Q: The target is an EthD domain-containing protein from Actinomycetota: MPQARLSVFYPAGADETFDHDYYRDVHIPLCEKLWKPADVRVDRGASGPHVAAVHITFSSREALDTALASEATAQITGDVKNYTTIVPVLQISDVVV

The starting nanobody, numbered sequentially along its chain, is: EVQVVESGGGLVQPGGSLRLSCAASGFTRSFSQYNIGWYRQAPGNQHERVAIITFYGYANYPDSVKGRFTISRDNAKNTGYLQMNSLKSEDTAVYYCAAWLLFSPGYDYWGQGTQVTVSS

Folding the sequences together gives this model.
């Protein structure tokens, strides 16, 4: 079964804030603990439209669907206000390589 | 401003069918990024979740409507749908559409509701 990936992109915007340290040190560990993904890669934007991004890979599409539908997602969502005012852009992908 | 507007409610006989629509507009993000949900409230009862469909296509239903109701979406038309089959008198309620972005608490948008009445 192909792996599946949730990508979350945070676009730059006037008067928007993003706390990179909280994201890396608090929010992402919470996601890892509760969703137990196969892999997590966090980006700080260097050039382009986004100040930050994360790519969360699950072992299958079913594993991704189960994680996002779980009670853990409510707790993870509730933490977003602690690191950003930015409304993210979301992508679900099948991993091809 | 993001808005959602329900339509398609009405009076229908028991055993009949009805299709509700949830037209969305005013998005700063693509409609395809939003989860869509249908909720209902009858007089004297609590709000009840009837169906949700996530931005990635996962649908969920409570046992009370499972097998009779189907949620769907047409992202090209910025519209969600609730197909209601085998309607019963207990399905009589005001039906509300909601739209929300995952990971964006406080950005939930609700319609004003559409009445569905199942009666002989």
């Amino acid at each position: 079964m192909p792996q599946a990936r949730l990508s979350v992109f945070y676009p730059a915007g006037a008067d928007e804030t993003f706390d990179h340290d909280y994201y890396r040190d608090v929010h992402i560990p919470l996601c890892e603990k509760l969703w137990k993904p196969a892999d997590v890669r966090v980006d700080r934007g260097a050039s382009g439209p986004h100040v930050a991004a994360v790519h969360i890979t699950f072992s299958s599409r079913e594993a991704l669907d189960t994680a996002l539908a779980s009670e853990a997602t409510a707790q993870i969502t509730g933490d977003v206000k602690n690191y950003t005012t930015i409304v993210p852009v979301l992508q679900i992908s099948d991993v091809v390589v | 401003e993001v808005q959602v507007v329900e339509s398609g409610g009405g009076l229908v006989q028991p055993g009949g069918s009805l299709r509700l629509s949830c037209a969305a507009s005013g998005f700063t993000r693509s409609f395809s990024q939003y989860n869509i949900g249908w909720y209902r409230q009858a007089p004297g009862n609590q709000h009840e979740r009837v169906a949700i469909i996530t931005f990635y296509g996962y649908a969920n239903y409570p046992d009370s409507v499972k097998g009779r109701f189907t949620i769907s979406r047409d992202n090209a038309k910025n519209t969600g749908y609730l197909q209601m089959n085998s309607l019963k008198s207990e399905d009589t309620a005001v039906y509300y559409c909601a739209a929300w972005l995952l990971f964006s608490p406080g950005y939930d948008y609700w319609g004003q509701g559409t009445q569905v009445t199942v009666s002989s």

A: All structures and binding effects here are computed predictions that still need experimental testing.

Q: How would binding shift if the binder took on R29H, Q33E, Y56L and F103L?

A: It would probably weaken sharply, so the starting design remains the current lead. There, binder R29 and Q33 hydrogen-bond to the backbone of target V87 and L90, respectively. Binder Y56 rests on target D65, L68 and I92, and binder F103 sits among target L6, V8, W35 and L90. The variant has no reliably modelled placement, and the loss cannot be assigned to any one substitution.

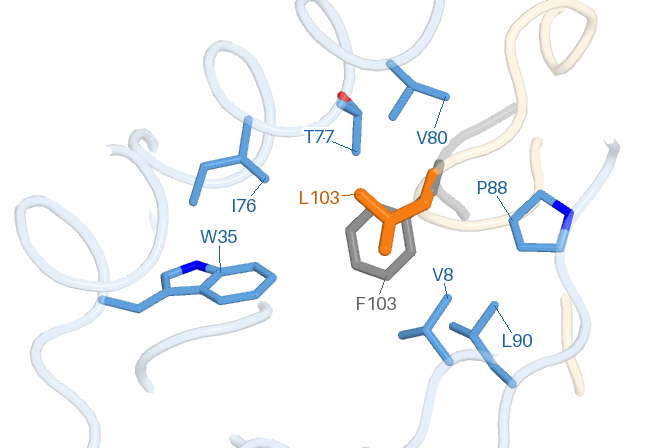
Binder F103L, with the old side chain gray and the new one orange, among target residues in blue, including V8, W35, V80 and L90. Throughout, dashed lines are the polar contacts of just the one model drawn; a bond that most other predictions lack is treated as absent in the text.

Q: Does combining Q33S, F103Y, S104Y and P105M reduce binding?

A: Yes, predicted binding falls steeply, and none is kept. Three of these alter the binder's CDR3 loop, where F103 occupies a hydrophobic pocket, S104 only skims the surface, and P105 lies against target T77 and V80. Added bulk might crowd this region, but the variant cannot be positioned with confidence, so that remains a guess.

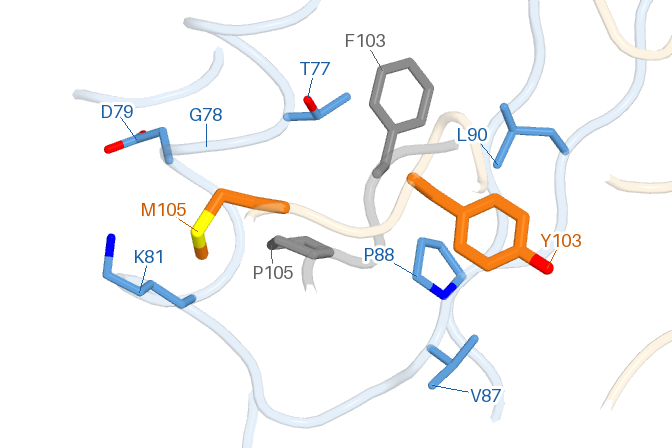
Binder F103Y and P105M, with target residues including T77, K81, V87 and L90.

Q: Does the variant with Y56W and P105T bind less or more avidly than the current lead?

A: Far less avidly, by prediction, so it is dropped. Tryptophan puts a larger ring where binder Y56 meets target D65, L68 and I92, while threonine replaces a rigid proline beside target T77 and V80. Either could disturb the fit, but no dependable complex emerges to show the new contacts.

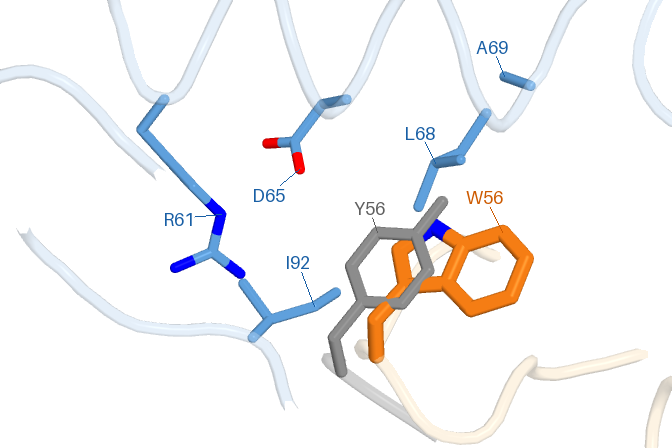
Binder Y56W, with target R61, D65, L68, A69 and I92.

Q: What is the net effect on binding of Y58F?

A: A predicted net gain, and this design becomes the current lead. Binder Y58, in CDR2, rests against target A69. Phenylalanine, which lacks the hydroxyl, only brushes target D65 and A69, and binder F103 loses its contact with target L90. These contacts do not explain the improvement.

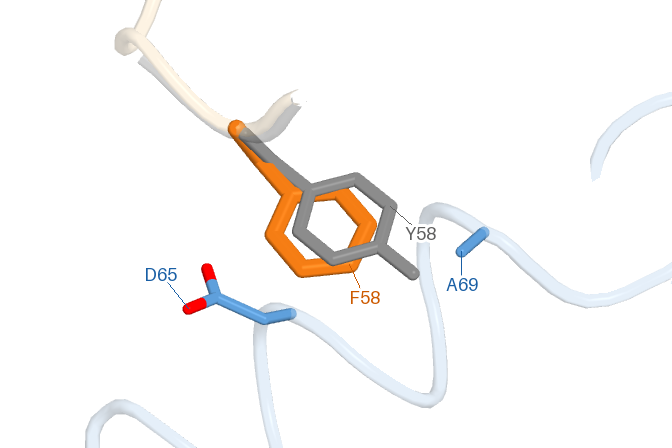
Binder Y58F, with target D65 and A69.

Q: Is G106D affinity-enhancing, affinity-reducing or neutral?

A: Strongly affinity-enhancing in the prediction, so it joins Y58F in the current lead. Binder G106 has no stable contact, whereas aspartate lightly touches target K81 and V87. Binder F103 gains packing against target T73 and L90 and a backbone hydrogen bond to target T77. Meanwhile, binder Y56 loses its backbone hydrogen bond to target R61, and binder L101 leaves target V87. The negative charge may suit the nearby lysine, and replacing glycine may also settle CDR3 into a useful shape.

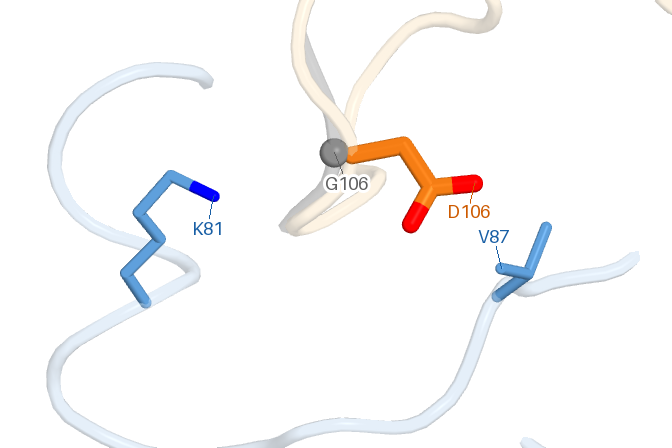
Binder G106D, with target K81 and V87.

Q: After R29Y, Q33E, Y56N and S104A, does binding go down?

A: Yes, it is expected to go down a long way, and the current lead stands. The substitutions affect the hydrogen bonds from binder R29 and Q33 to the target backbone at V87, P88 and L90. They also remove the binder Y56 ring from target D65, L68 and I92, and trim the lightly engaged binder S104. With no trustworthy placement for the variant, the cause is unresolved.

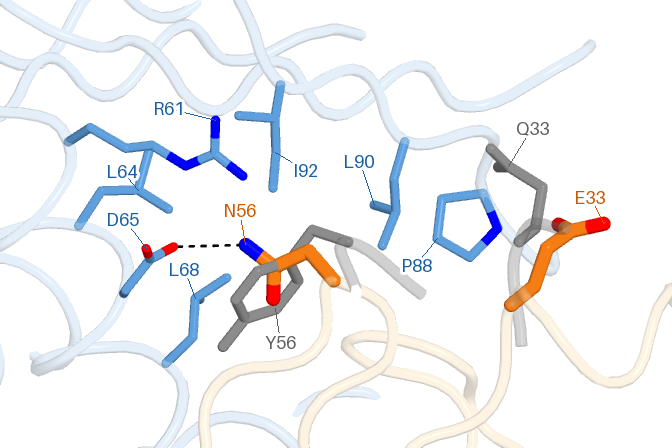
Binder Y56N and Q33E, with target residues including D65, L68, L90 and I92.

Q: How would binding shift with R29F, N35F, F103L and S104A?

A: It would probably strengthen, and all four enter the current lead. Binder F29 still lies against target V87 but lacks the arginine's hydrogen bonds. Binder F35 reaches target L68, where asparagine has no lasting contact. Binder L103 keeps target V8, W35 and the backbone hydrogen bond to T77, and adds V80, while giving up contacts that include L6, I76 and L90. Binder A104 settles against target V87.

Elsewhere, binder R49 forms a salt bridge with target E71, binder I52 meets target A69, and binder Q33 disengages. Better contact along target L68 to E71 may outweigh the losses, though no single substitution can take the credit.

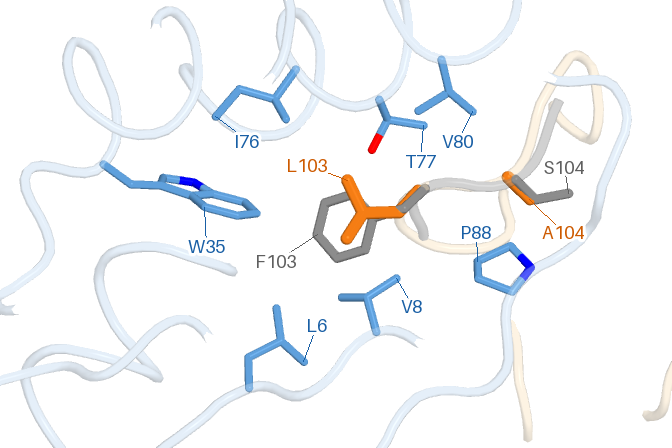
Binder F103L and S104A, with target residues including V8, W35, T77 and V80.

Q: Does F35I in the binder reduce binding?

A: No, predicted binding holds about level, and the current lead keeps F35. Isoleucine only grazes target L68 and T73, where phenylalanine packs against L68. However, binder T54 picks up target L68 and A69, and binder F55 picks up target L90, which may compensate for the smaller side chain.

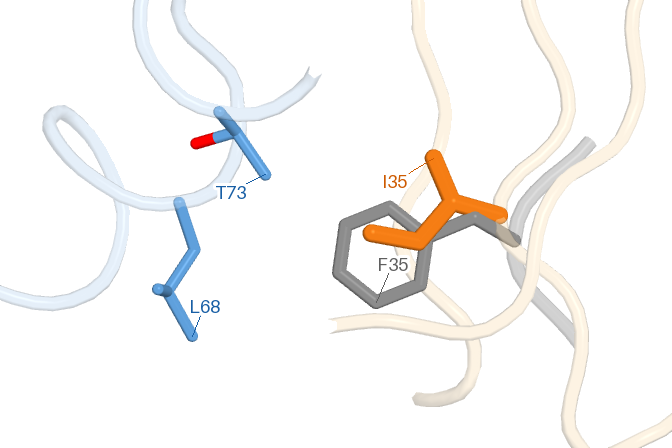
Binder F35I, with target L68 and T73.

Q: Does the P105M variant bind less or more avidly?

A: About equally avidly, as modelled, so P105 stays. The binder's proline lies against target V80, K81, T85, I86 and V87, of which methionine retains K81 and T85. Binder F55 gains target L90, while binder L103 loses target W35. The proline ring appears dispensable in this setting.

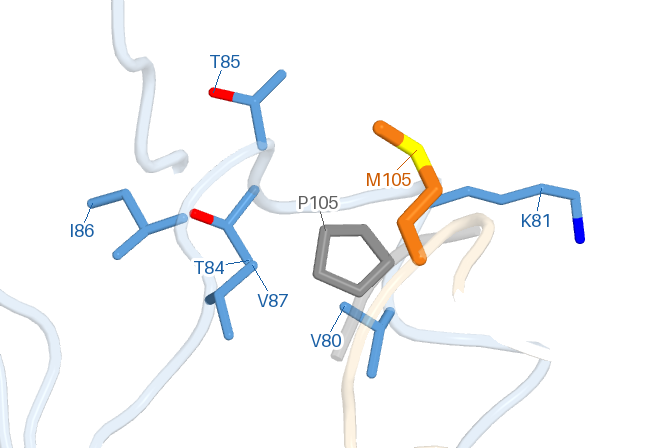
Binder P105M, with target residues including V80, K81, T85 and V87.

Q: What is the net effect of restoring tyrosine with F58Y?

A: Essentially no net effect is predicted, and F58 is retained. Both rings lie against target D65 and A69. Binder P105 gains target T77, while a few other contacts lapse. Phenylalanine's earlier advantage does not recur, which suggests that the hydroxyl's effect depends on the rest of the binder.

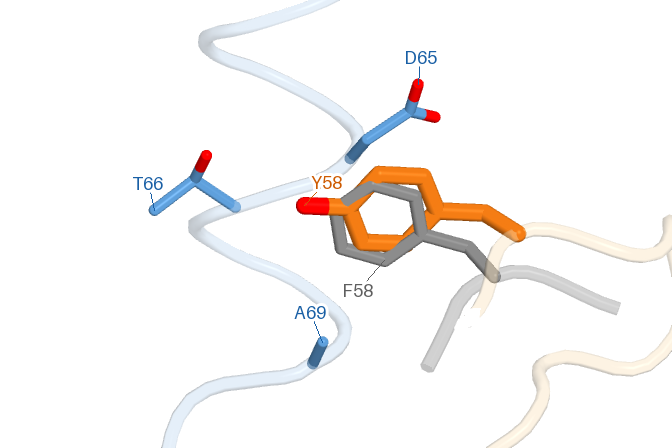
Binder F58Y, with target D65, T66 and A69.

Q: How would you classify L102E: enhancing, reducing or neutral?

A: Strongly reducing for computed affinity, so it is discarded. Binder L102 sits against target L68 and L90. Glutamate instead contacts target T73 and hydrogen-bonds to T77, and binder L103 loses target V80. The new bond probably cannot repay the loss of hydrophobic packing and the cost of partly burying a charge.

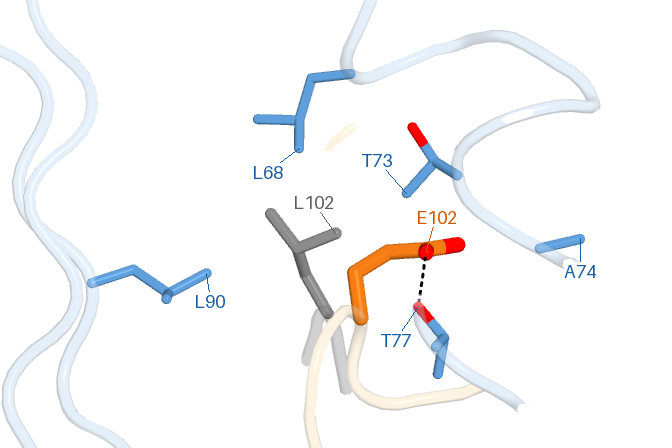
Binder L102E, with target residues including L68, T73, T77 and L90.

Q: After L103H, does binding go down?

A: Yes, modelled binding drops markedly, and L103 stays. Histidine still touches target V8 and W35 but loses V80, and the backbone hydrogen bond switches from target T77 to Y10. Binder P105 also loses target V87. Since phenylalanine and leucine both serve here, the pocket seems to prefer a nonpolar side chain to a polar ring.

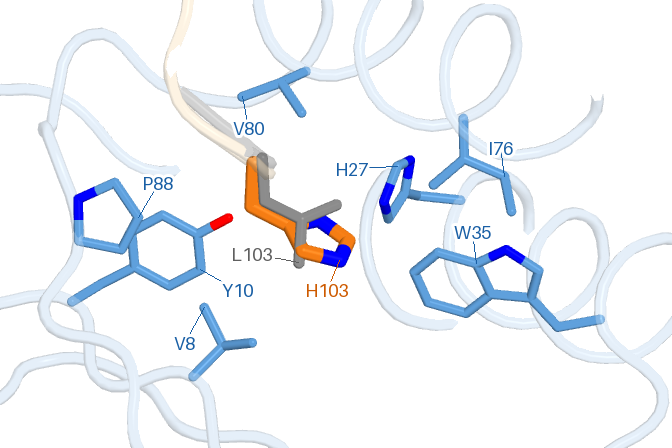
Binder L103H, with target residues including V8, Y10, W35 and V80.

Q: How would binding shift if the binder took on D106P?

A: It would likely weaken greatly, so D106 is kept. In the current lead, this aspartate rests against target K81. Proline makes no persistent contact, and its binder neighbours P105 and Y107 lose target K81 and V87, respectively. Both flexible glycine and rigid proline fare much worse than aspartate, which points to its charge or the backbone shape it permits.

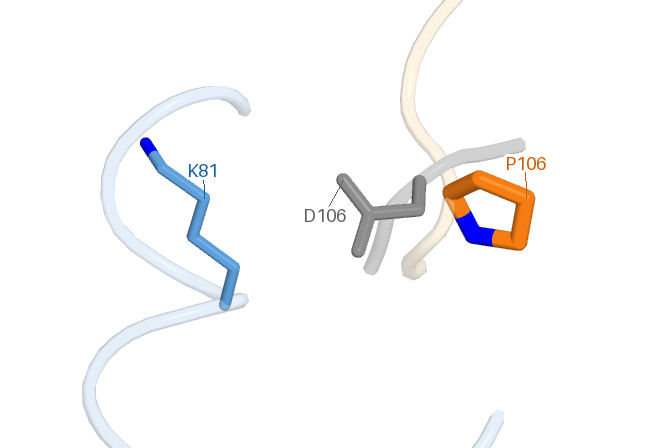
Binder D106P, with target K81.

Q: Does pairing Q33E with W100F reduce binding?

A: No, it increases predicted binding, and both pass into the current lead. Binder position 33 has no consistent target contact before or after, and position 100 trades a faint touch on target T77 for one on T73. Binder P105 gains target T77, while binder L103 loses target W35 and binder A104 loses target V87. The contacts offer no clear explanation, and neither substitution is tested alone.

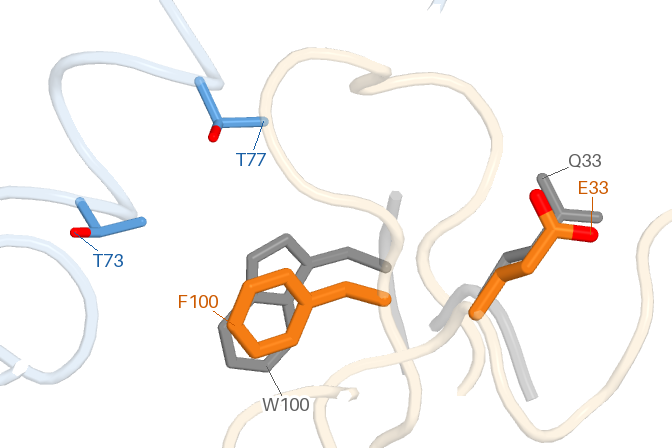
Binder W100F and Q33E, with target T73 and T77.

Q: Does the L102T variant bind less or more avidly than the current lead?

A: Much less avidly, according to the prediction, so L102 remains. This binder leucine now spans target W35, L68 and L90, whereas threonine reaches only L90. New contacts from binder F55 and Y56 do not rescue the design. As with glutamate, a polar replacement seems poorly suited to this hydrophobic patch, and threonine is also shorter.

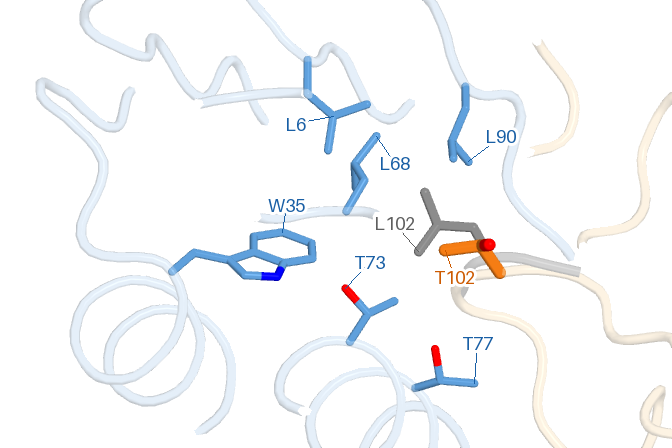
Binder L102T, with target residues including W35, L68 and L90.

Q: What is the net effect of I52F?

A: A net loss in predicted binding, and I52 stays. Both binder side chains contact target A69, and nothing else is gained or lost. The ring may fit less comfortably against the helix, but the contacts do not reveal a cause.

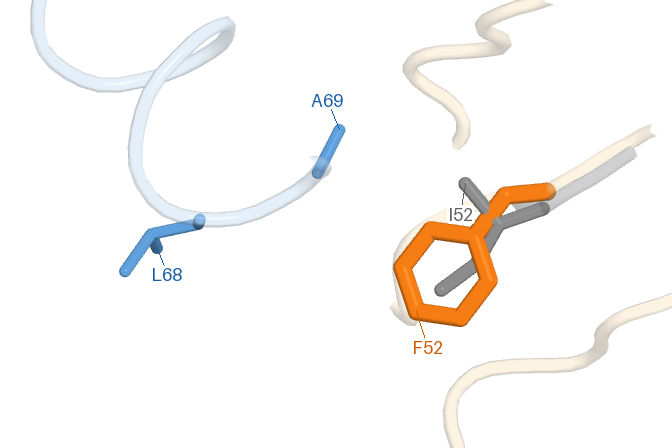
Binder I52F, with target L68 and A69.

Q: Is F58R affinity-enhancing, affinity-reducing or neutral?

A: It is computed to be severely affinity-reducing and is not adopted. Binder F58 covers target D65 and A69. Arginine keeps only D65, with no salt bridge appearing despite the opposite charges, and binder R49 loses its salt bridge to target E71. Given that tyrosine is tolerated, this stretch of helix seems to favor an aromatic face.

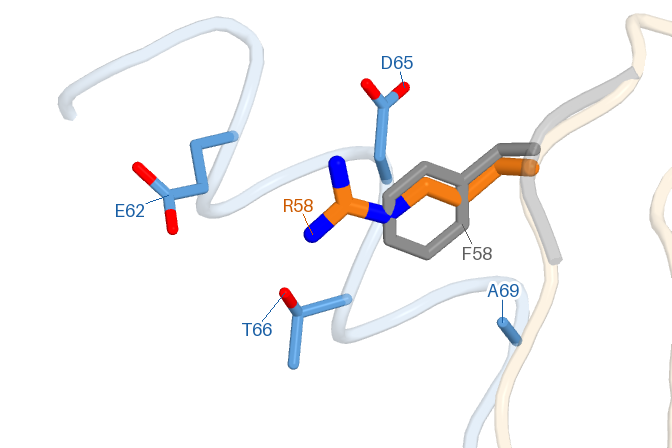
Binder F58R, with target E62, D65, T66 and A69.

Q: Which design is best overall?

A: The one carrying R29F, Q33E, N35F, Y58F, W100F, F103L, S104A and G106D. It has a confidently modelled interface and is predicted to bind far better than the start. Its sequence is: EVQVVESGGGLVQPGGSLRLSCAASGFTFSFSEYFIGWYRQAPGNQHERVAIITFYGFANYPDSVKGRFTISRDNAKNTGYLQMNSLKSEDTAVYYCAAFLLLAPDYDYWGQGTQVTVSS

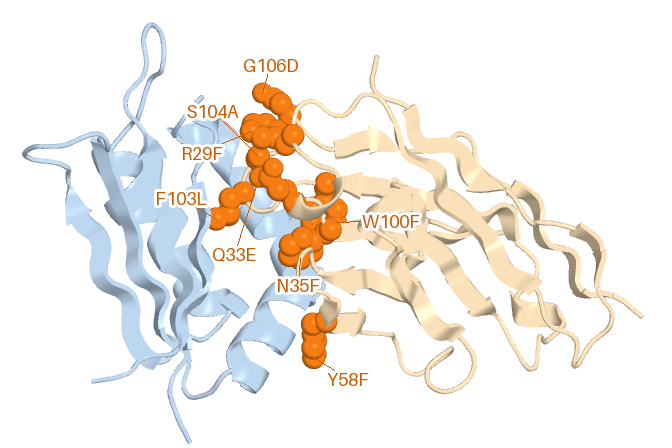
The whole final complex, with the target pale blue, the binder pale orange and the side chains that differ from the start as orange spheres.

Q: What does this target want from a binder?

A: The predictions favor a hydrophobic CDR3 tip, with binder L102 against target W35, L68 and L90, and binder L103 against target V8 and V80. They also favor aspartate at binder position 106, near target K81, while position 105 accepts proline or methionine.

Along target D65 to E71, they favor phenylalanine or tyrosine at binder position 58, isoleucine over phenylalanine at 52, and either of those two at 35. Binder Y56 hydrogen-bonds to target D65, binder R49 pairs with target E71, and binder F29 and Y107 cover target V87, although no design isolates their contributions.

The predictions argue against polar or charged side chains at binder positions 102 and 103, proline at 106 and arginine at 58. On this surface, a new hydrogen bond or a complementary charge appears to be a poor trade when it costs hydrophobic packing.